A phenylalanine in a surface loop, next to a proline and near several acidic side chains, marked the binding site on a universal stress protein from Natrialbaceae. An 82-residue minibinder was varied against this site. All structures and changes in binding were computed by a model that assessed predicted interfaces, and none was measured.

Target sequence, possibly a single domain of the protein: MPDRVLVALDGSKQSENALAYAVDTFPDATLVCFHAIDPFDSDPEGADAEPLTESWLEGEHERADQLFDRALEAVGVDAERIERETSIGAPAESIVAYAEQEAIDGIVVGSYGRGEASHLKLGSVSEVVVRRAPVPVTVVR

Starting binder: MSIEKLLKAVREVLGDSVKFQKLTDNAYMVYKNGKRFLFVQYVPDLAVVMIPNEVKVLDVDESEDPIEEYKKLVRYLARRNQ

The predicted pose of the binder on its target:
Amino acid sequence: MPDRVLVALDGSKQSENALAYAVDTFPDATLVCFHAIDPFDSDPEGADAEPLTESWLEGEHERADQLFDRALEAVGVDAERIERETSIGAPAESIVAYAEQEAIDGIVVGSYGRGEASHLKLGSVSEVVVRRAPVPVTVVR
Amino acid sequence: MSIEKLLKAVREVLGDSVKFQKLTDNAYMVYKNGKRFLFVQYVPDLAVVMIPNEVKVLDVDESEDPIEEYKKLVRYLARRNQ
């Protein structure tokens, strides 16, 4: 039985479904909820594609915390079962890197992410994670 | 392979007009005309290049010429983000 299971969260319903699945399927595991900060996600207050600042990065971490709070509340999972992790970068690569560098025994991802629902052709998070992950991967539909 | 080699590849494709910002030891933002243009990331053995809403990933272990393949991905995404 896995001890630590990474769950990829991106704010989509599919990622919340992935978390719900993990909660039910791995009742004794610590769930590492992982969010990749999109380096092109910016506040509309400024011009498009403005340079990244320390203030922007702090804001993205706060947004990630809100994303985790919403997912935990939506699924009804005890926060003591959850570890929160964020990284800036491409989601699939960041997930694989974390699993290679940390004590992760399994990965749970949604079949598609925010903004990908009708375009799962190439470069999807689940496709890359399944191909490259060093541990078992569950793709939740 | 290394993040430095990926950045060198990006420079060869895009020339001297771009500027690099280190975000982490393995991830850089590439700027063109003062705006975020490409994101570059390397975690062994995945070479990543990304623009808004599109990412390309190269498995360097499965490539005979990973630098030239990476340059092709950079050219492709750079054209799409003009």

The binder laid its β-sheet against the site, with M29, F39 and M50 covering target P39 and F40, and P52 also touching that phenylalanine. Binder R36 hydrogen bonded to the backbone of target P39 and E50, while V43, L46 and V48 met the target helix bearing E93 and A97. Each variant was made from and compared with the parent, the best design up to that point. Residues below belong to the binder unless labelled as the target's.

P44R with Y70F left predicted affinity about the same. The loop proline had only grazed target E100, whereas arginine lay against target E100 and Q101, with no evident benefit. Position 70 had no stable target contact in either form.

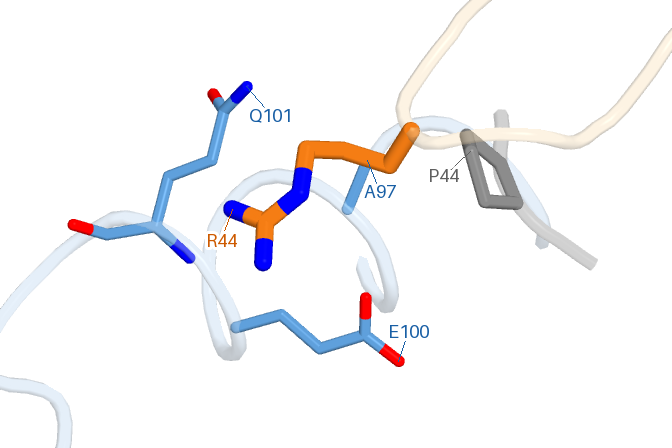
P44R near target A97, E100 and Q101, with the old side chain in gray, the new one in orange and target residues in blue. Only one of the repeated predictions is pictured each time, with dashes for its possible hydrogen bonds; a bond that most other predictions lack is treated as absent in the text.

A variant carrying D25E and V48I was, by the model, about as likely to bind as the parent. Both mutations added a carbon without changing side-chain character. Position 25 stayed out of steady contact, and isoleucine rested on target E93 as valine had.

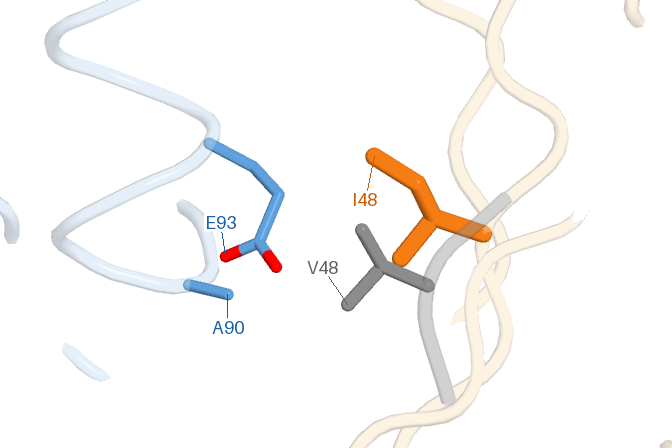
V48I beside target A90 and E93.

Combining L38Q, Y42F, P44R and K56Q made predicted affinity much lower. R44 formed a salt bridge with target E100, and the other mutated positions had little or no target contact before or after. The contacts did not explain the decline.

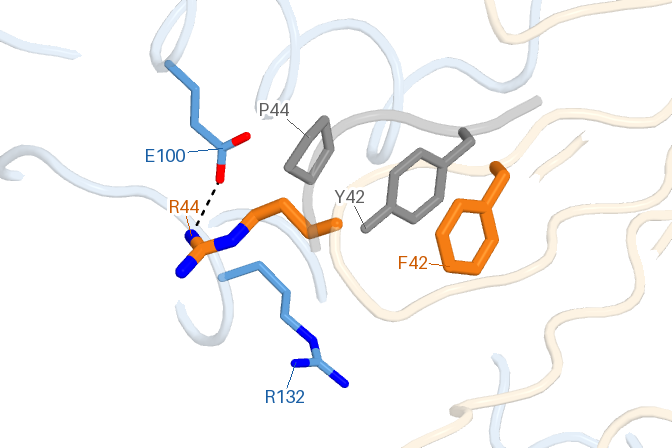
P44R and Y42F with target E100 and R132.

With R36Y, L46Q, P52W and D59Q, the model found the binder far less likely to bind, and could not place it reliably. The mutations removed the arginine that bonded to the target loop and the aspartate paired with target R132, and altered residues touching target F40 and E93. No single cause could be separated.

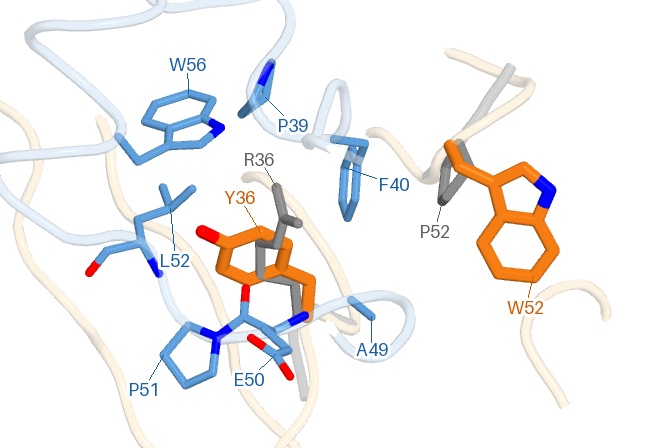
R36Y and P52W, laid onto the parent's pose, near target P39, F40, E50 and L52.

T24S together with D45G gave higher predicted affinity. D45 had made no stable contact, but the glycine backbone hydrogen bonded to target R132, while position 24 lost a marginal touch on target I88. Elsewhere, Q41 gained a hydrogen bond to target S94. Removing a negative charge or freeing the loop may have helped, and both mutations passed into the new parent.

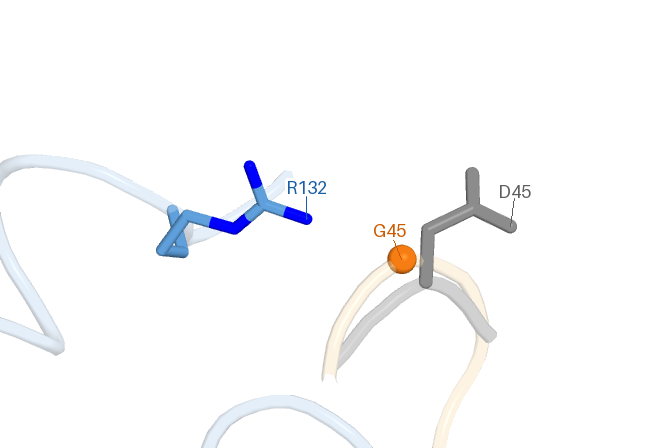
D45G beside target R132.

M29W, Q41V, I51L and P52S produced much lower predicted affinity, with no dependable placement on the target. Valine could not reproduce the hydrogen bonds from Q41 to target S94 and the target A90 backbone. Tryptophan may also have been too bulky where M29 had fitted against target P39, F40 and L52.

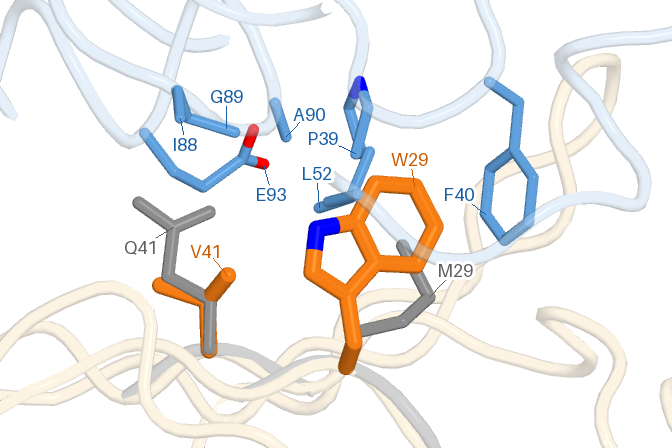
Q41V and M29W with target P39, F40, L52 and A90.

The variant with L38R, Q41L, M50K and D59N was far less likely to bind, by the model, and its position was uncertain. It gave up the polar amide of Q41 and the D59 salt bridge to target R132, and put a charge where M50 had covered target P39 and A90. Any of these could have contributed.

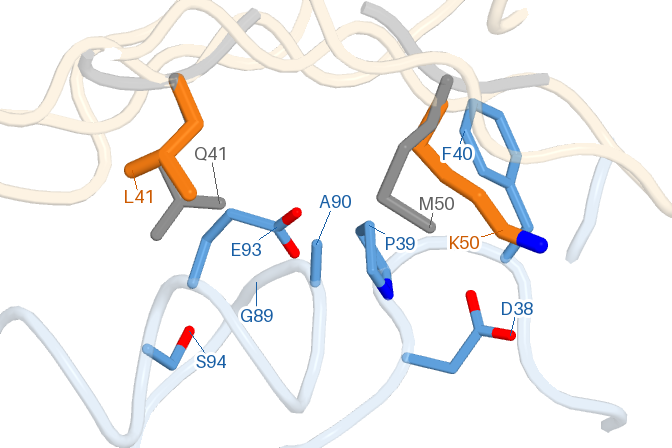
M50K and Q41L near target D38, P39, A90 and S94.

Pairing P44R with V48I lowered predicted affinity, although each had appeared earlier in a neutral variant. R44 made a salt bridge with target E100, and I48 stayed on target E93. However, Q41 lost its bond to the target A90 backbone and M29 left target L52, so small shifts elsewhere may have outweighed the new charge pair.

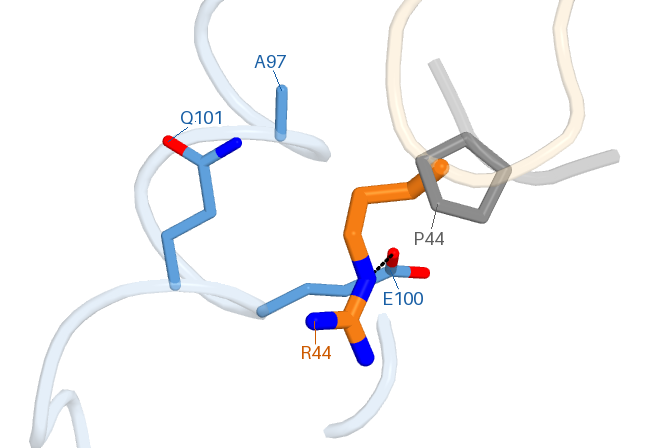
P44R alongside target A97, E100 and Q101.

G45D and P52G made the binder less likely to bind in the model. Restoring aspartate removed the backbone bond to target R132 and set a negative charge near target E100, while G52 only brushed the target F40 ring that proline had rested on. Both repulsion and lost packing were plausible causes.

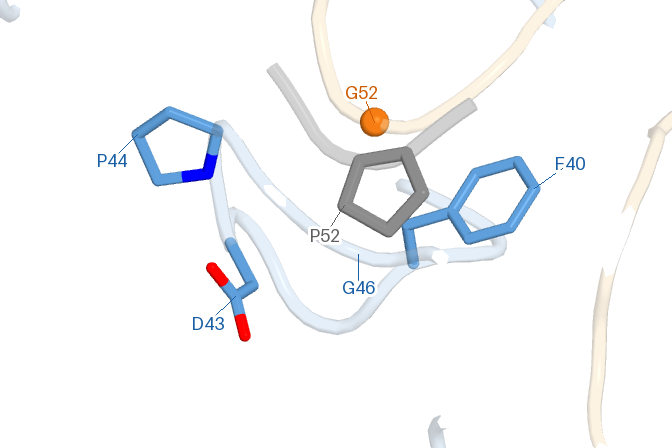
P52G near target F40, D43, P44 and G46.

For Q41R, V48I, M50K and I51P, predicted affinity was much lower. R41 still bonded to target S94, and K50 traded methionine's contact with target P39 for a salt bridge with target D38. That trade may have been unfavorable, and proline, which lacks a backbone NH, may have disturbed the binder strand.

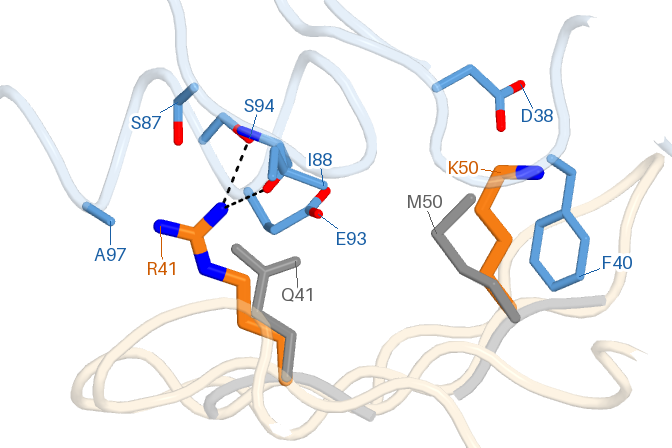
Q41R and M50K with target D38, F40, I88 and S94.

Y31F, R36K, F39D and V57I left the binder far less likely to bind, according to the model, which found no reliable arrangement for the complex. F39D put a carboxylate where an aromatic ring had covered target P39, F40, I88 and G89, and Y31F removed the hydroxyl suited to bonding with the target L52 backbone. Charging that nonpolar patch was a probable cost, though it was not isolated.

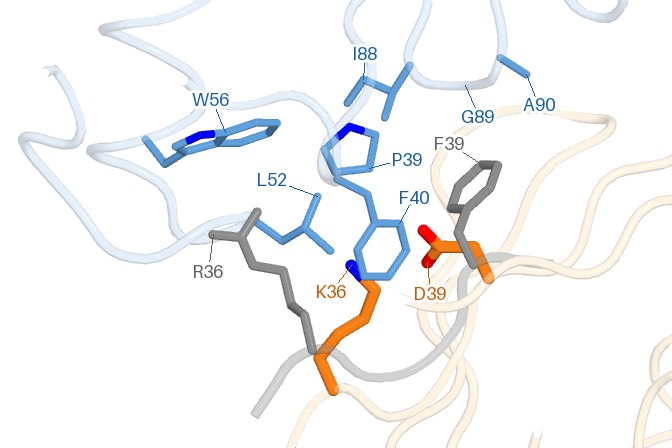
R36K and F39D among target P39, F40, W56 and I88.

After Q21W and R36Y, predicted affinity was lower. R36 had hydrogen bonded to the backbone of target P39, A47, D48 and E50, whereas tyrosine merely leaned on target P51. Positions 21 and 31 also lost their bonds to the target L52 backbone. Aromatic bulk appeared to be a poor replacement for polar contacts along this loop.

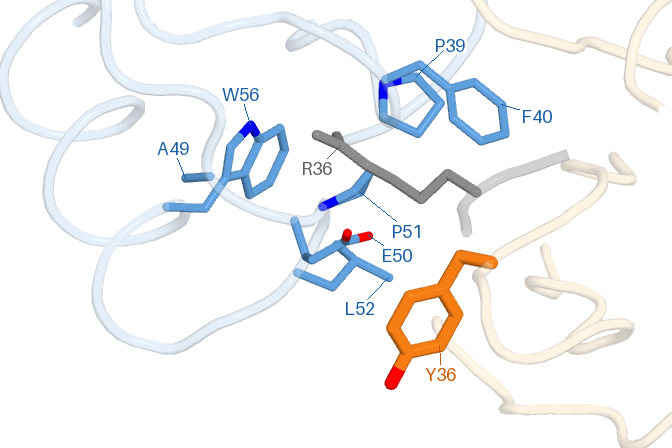
R36Y near target P39, F40, E50 and P51.

F37A with Q41V made binding much less likely, by the model. V41 had no stable contact where glutamine had bonded to target A90 and S94, and Y31 came away from target P51 and L52. F37 had scarcely reached the target, but its ring may have supported the binder's own fold.

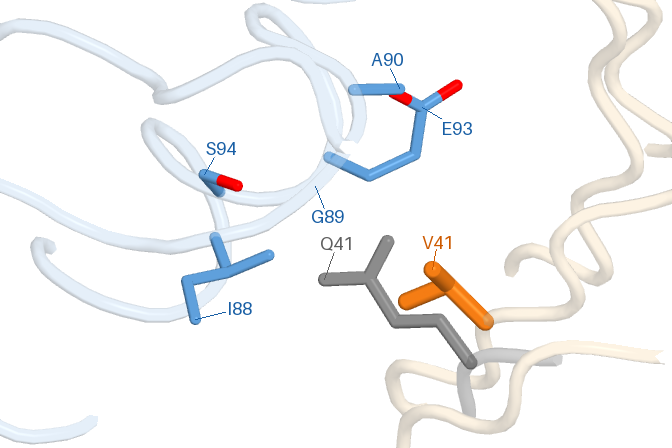
Q41V beside target G89, A90, E93 and S94.

The combination of M29Q, K35S, F37A and I51L had much lower predicted affinity. Q29 kept contact with target L52 but no longer covered target P39 and F40, and S35 hardly reached target A49, on which lysine had rested. Lost nonpolar cover was one plausible cause, and removal of the F37 ring was another.

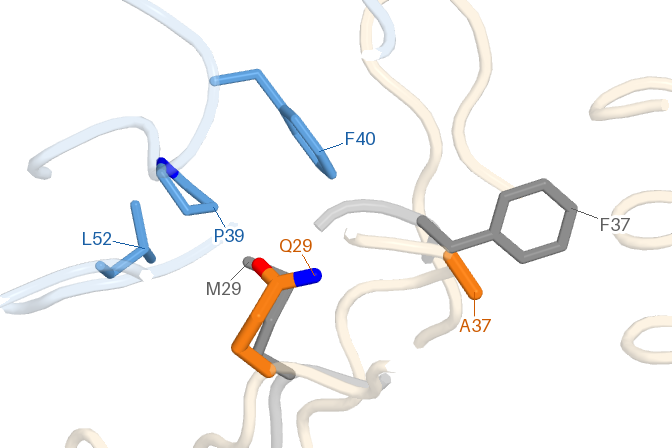
M29Q and F37A with target P39, F40 and L52.

R36W and P44K yielded a variant that the model judged far less likely to bind. Tryptophan lay against target P39, F40, P51, L52 and W56 but made none of arginine's hydrogen bonds, while K44 reached target E100 and Q101. Q41 also lost its bond to target S94. Broad packing apparently did not compensate for the missing polar contacts.

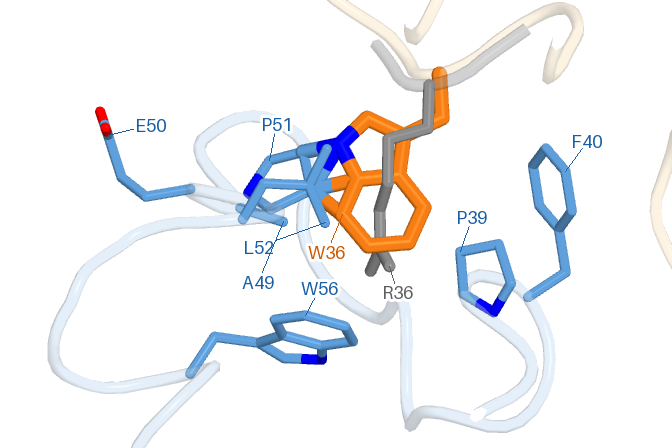
R36W among target P39, F40, P51, L52 and W56.

With G34F and M50R, predicted affinity fell far below the parent's. Position 34 remained marginal to the interface. R50 formed a salt bridge with target D38 and touched target F40, but gave up methionine's packing on target P39 and A90. As with lysine, a charge here seemed to suit the surface less than a nonpolar chain.

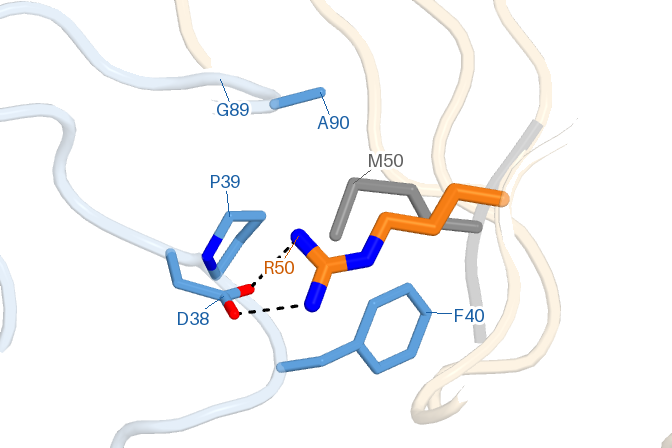
M50R near target D38, P39, F40 and A90.

M29F plus R36F gave lower predicted affinity. F29 lost target F40 and gained target P51, while F36 sat against target P39, F40 and P51 without hydrogen bonding. As with the other modelled complexes bearing an aromatic residue at 36, Y31 lost its bond to the target L52 backbone, suggesting that a ring there unsettled neighboring contacts too.

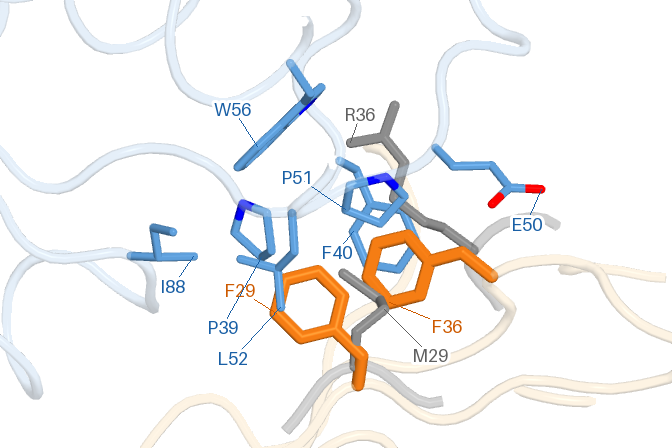
R36F and M29F with target P39, F40, P51 and L52.

K35G and G45H made the binder more likely to bind, by the model. G35 gave up lysine's contact with target A49, and H45 lost the backbone bond to target R132 while just reaching target E100. These local changes did not explain the gain, although new packing of Q21 on target P51 and L52, and of Y31 on target E50, suggested a resettled loop. This variant became the parent.

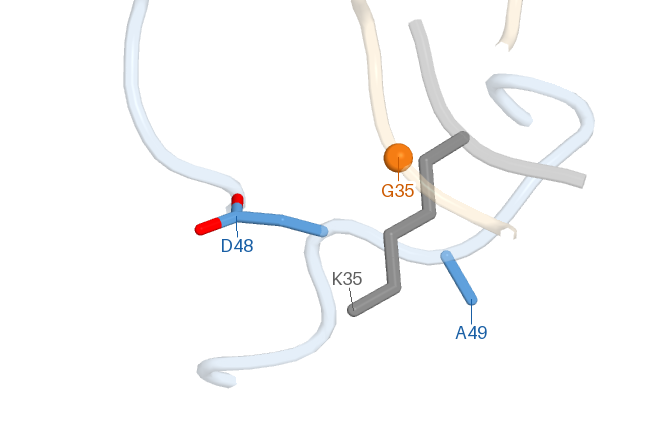
K35G beside target D48 and A49.

Introducing Q21R, R36K, L46A and V55E led to higher predicted affinity. R21 exchanged a bond to the target L52 backbone for a salt bridge with target E50. K36 kept arginine's bond to the target P39 backbone and its salt bridge with target D48, and lay against target F40 and W56. A46 lost most of leucine's contact with target E93 and R132, and E55 brought a like charge near target E93. Charge pairing along the acidic loop may have outweighed those apparent costs, and all four mutations were kept.

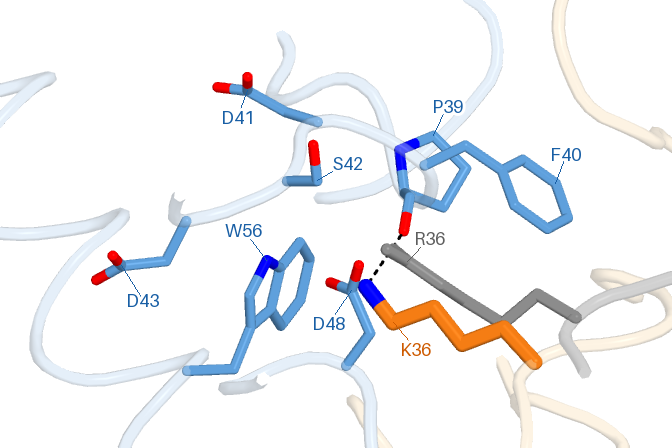
R36K among target P39, F40, D48 and W56.

This last variant was the best overall, with predicted affinity much higher than that of the starting binder and a confidently modelled interface. It differed from the start by Q21R, T24S, K35G, R36K, D45H, L46A and V55E.

Final binder: MSIEKLLKAVREVLGDSVKFRKLSDNAYMVYKNGGKFLFVQYVPHAAVVMIPNEEKVLDVDESEDPIEEYKKLVRYLARRNQ

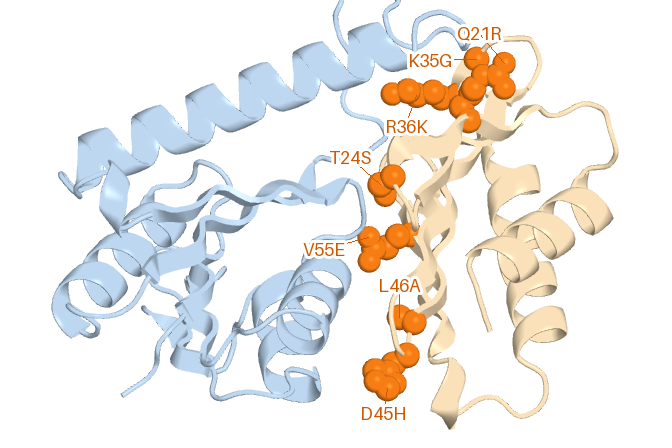
The whole final complex, with the target in pale blue, the binder in pale orange and side chains that differ from the start as orange spheres.

Because mutations always came in groups, the preferences of single positions remained inferences. The predictions favored a nonpolar center, with M29, F39, M50 and P52 gathered around target P39 and F40, and small hydrophobic side chains at V43, V48 and V57 against the target helix around E93. Between these patches they favored glutamine at 41, bonding to target A90 and S94. The acidic target loop was best met by flexible, positive side chains: arginine or lysine at 36 to reach its backbone and target D48, and possibly arginine at 21 for target E50, with Y31 adding a hydrogen bond nearby. At 45, close to target E100, glycine or histidine fared better than aspartate, and H45 hydrogen bonded to that glutamate in the final complex.

The predictions disfavored variants with an aromatic ring at 36, a polar or charged residue at 29, 39 or 50, or a replacement for F37, Q41 or P52. New salt bridges from position 44 or 50 never accompanied a gain in predicted affinity, so added charge appeared useful only where the nonpolar center and the hydrogen bonds from positions 36 and 41 were preserved.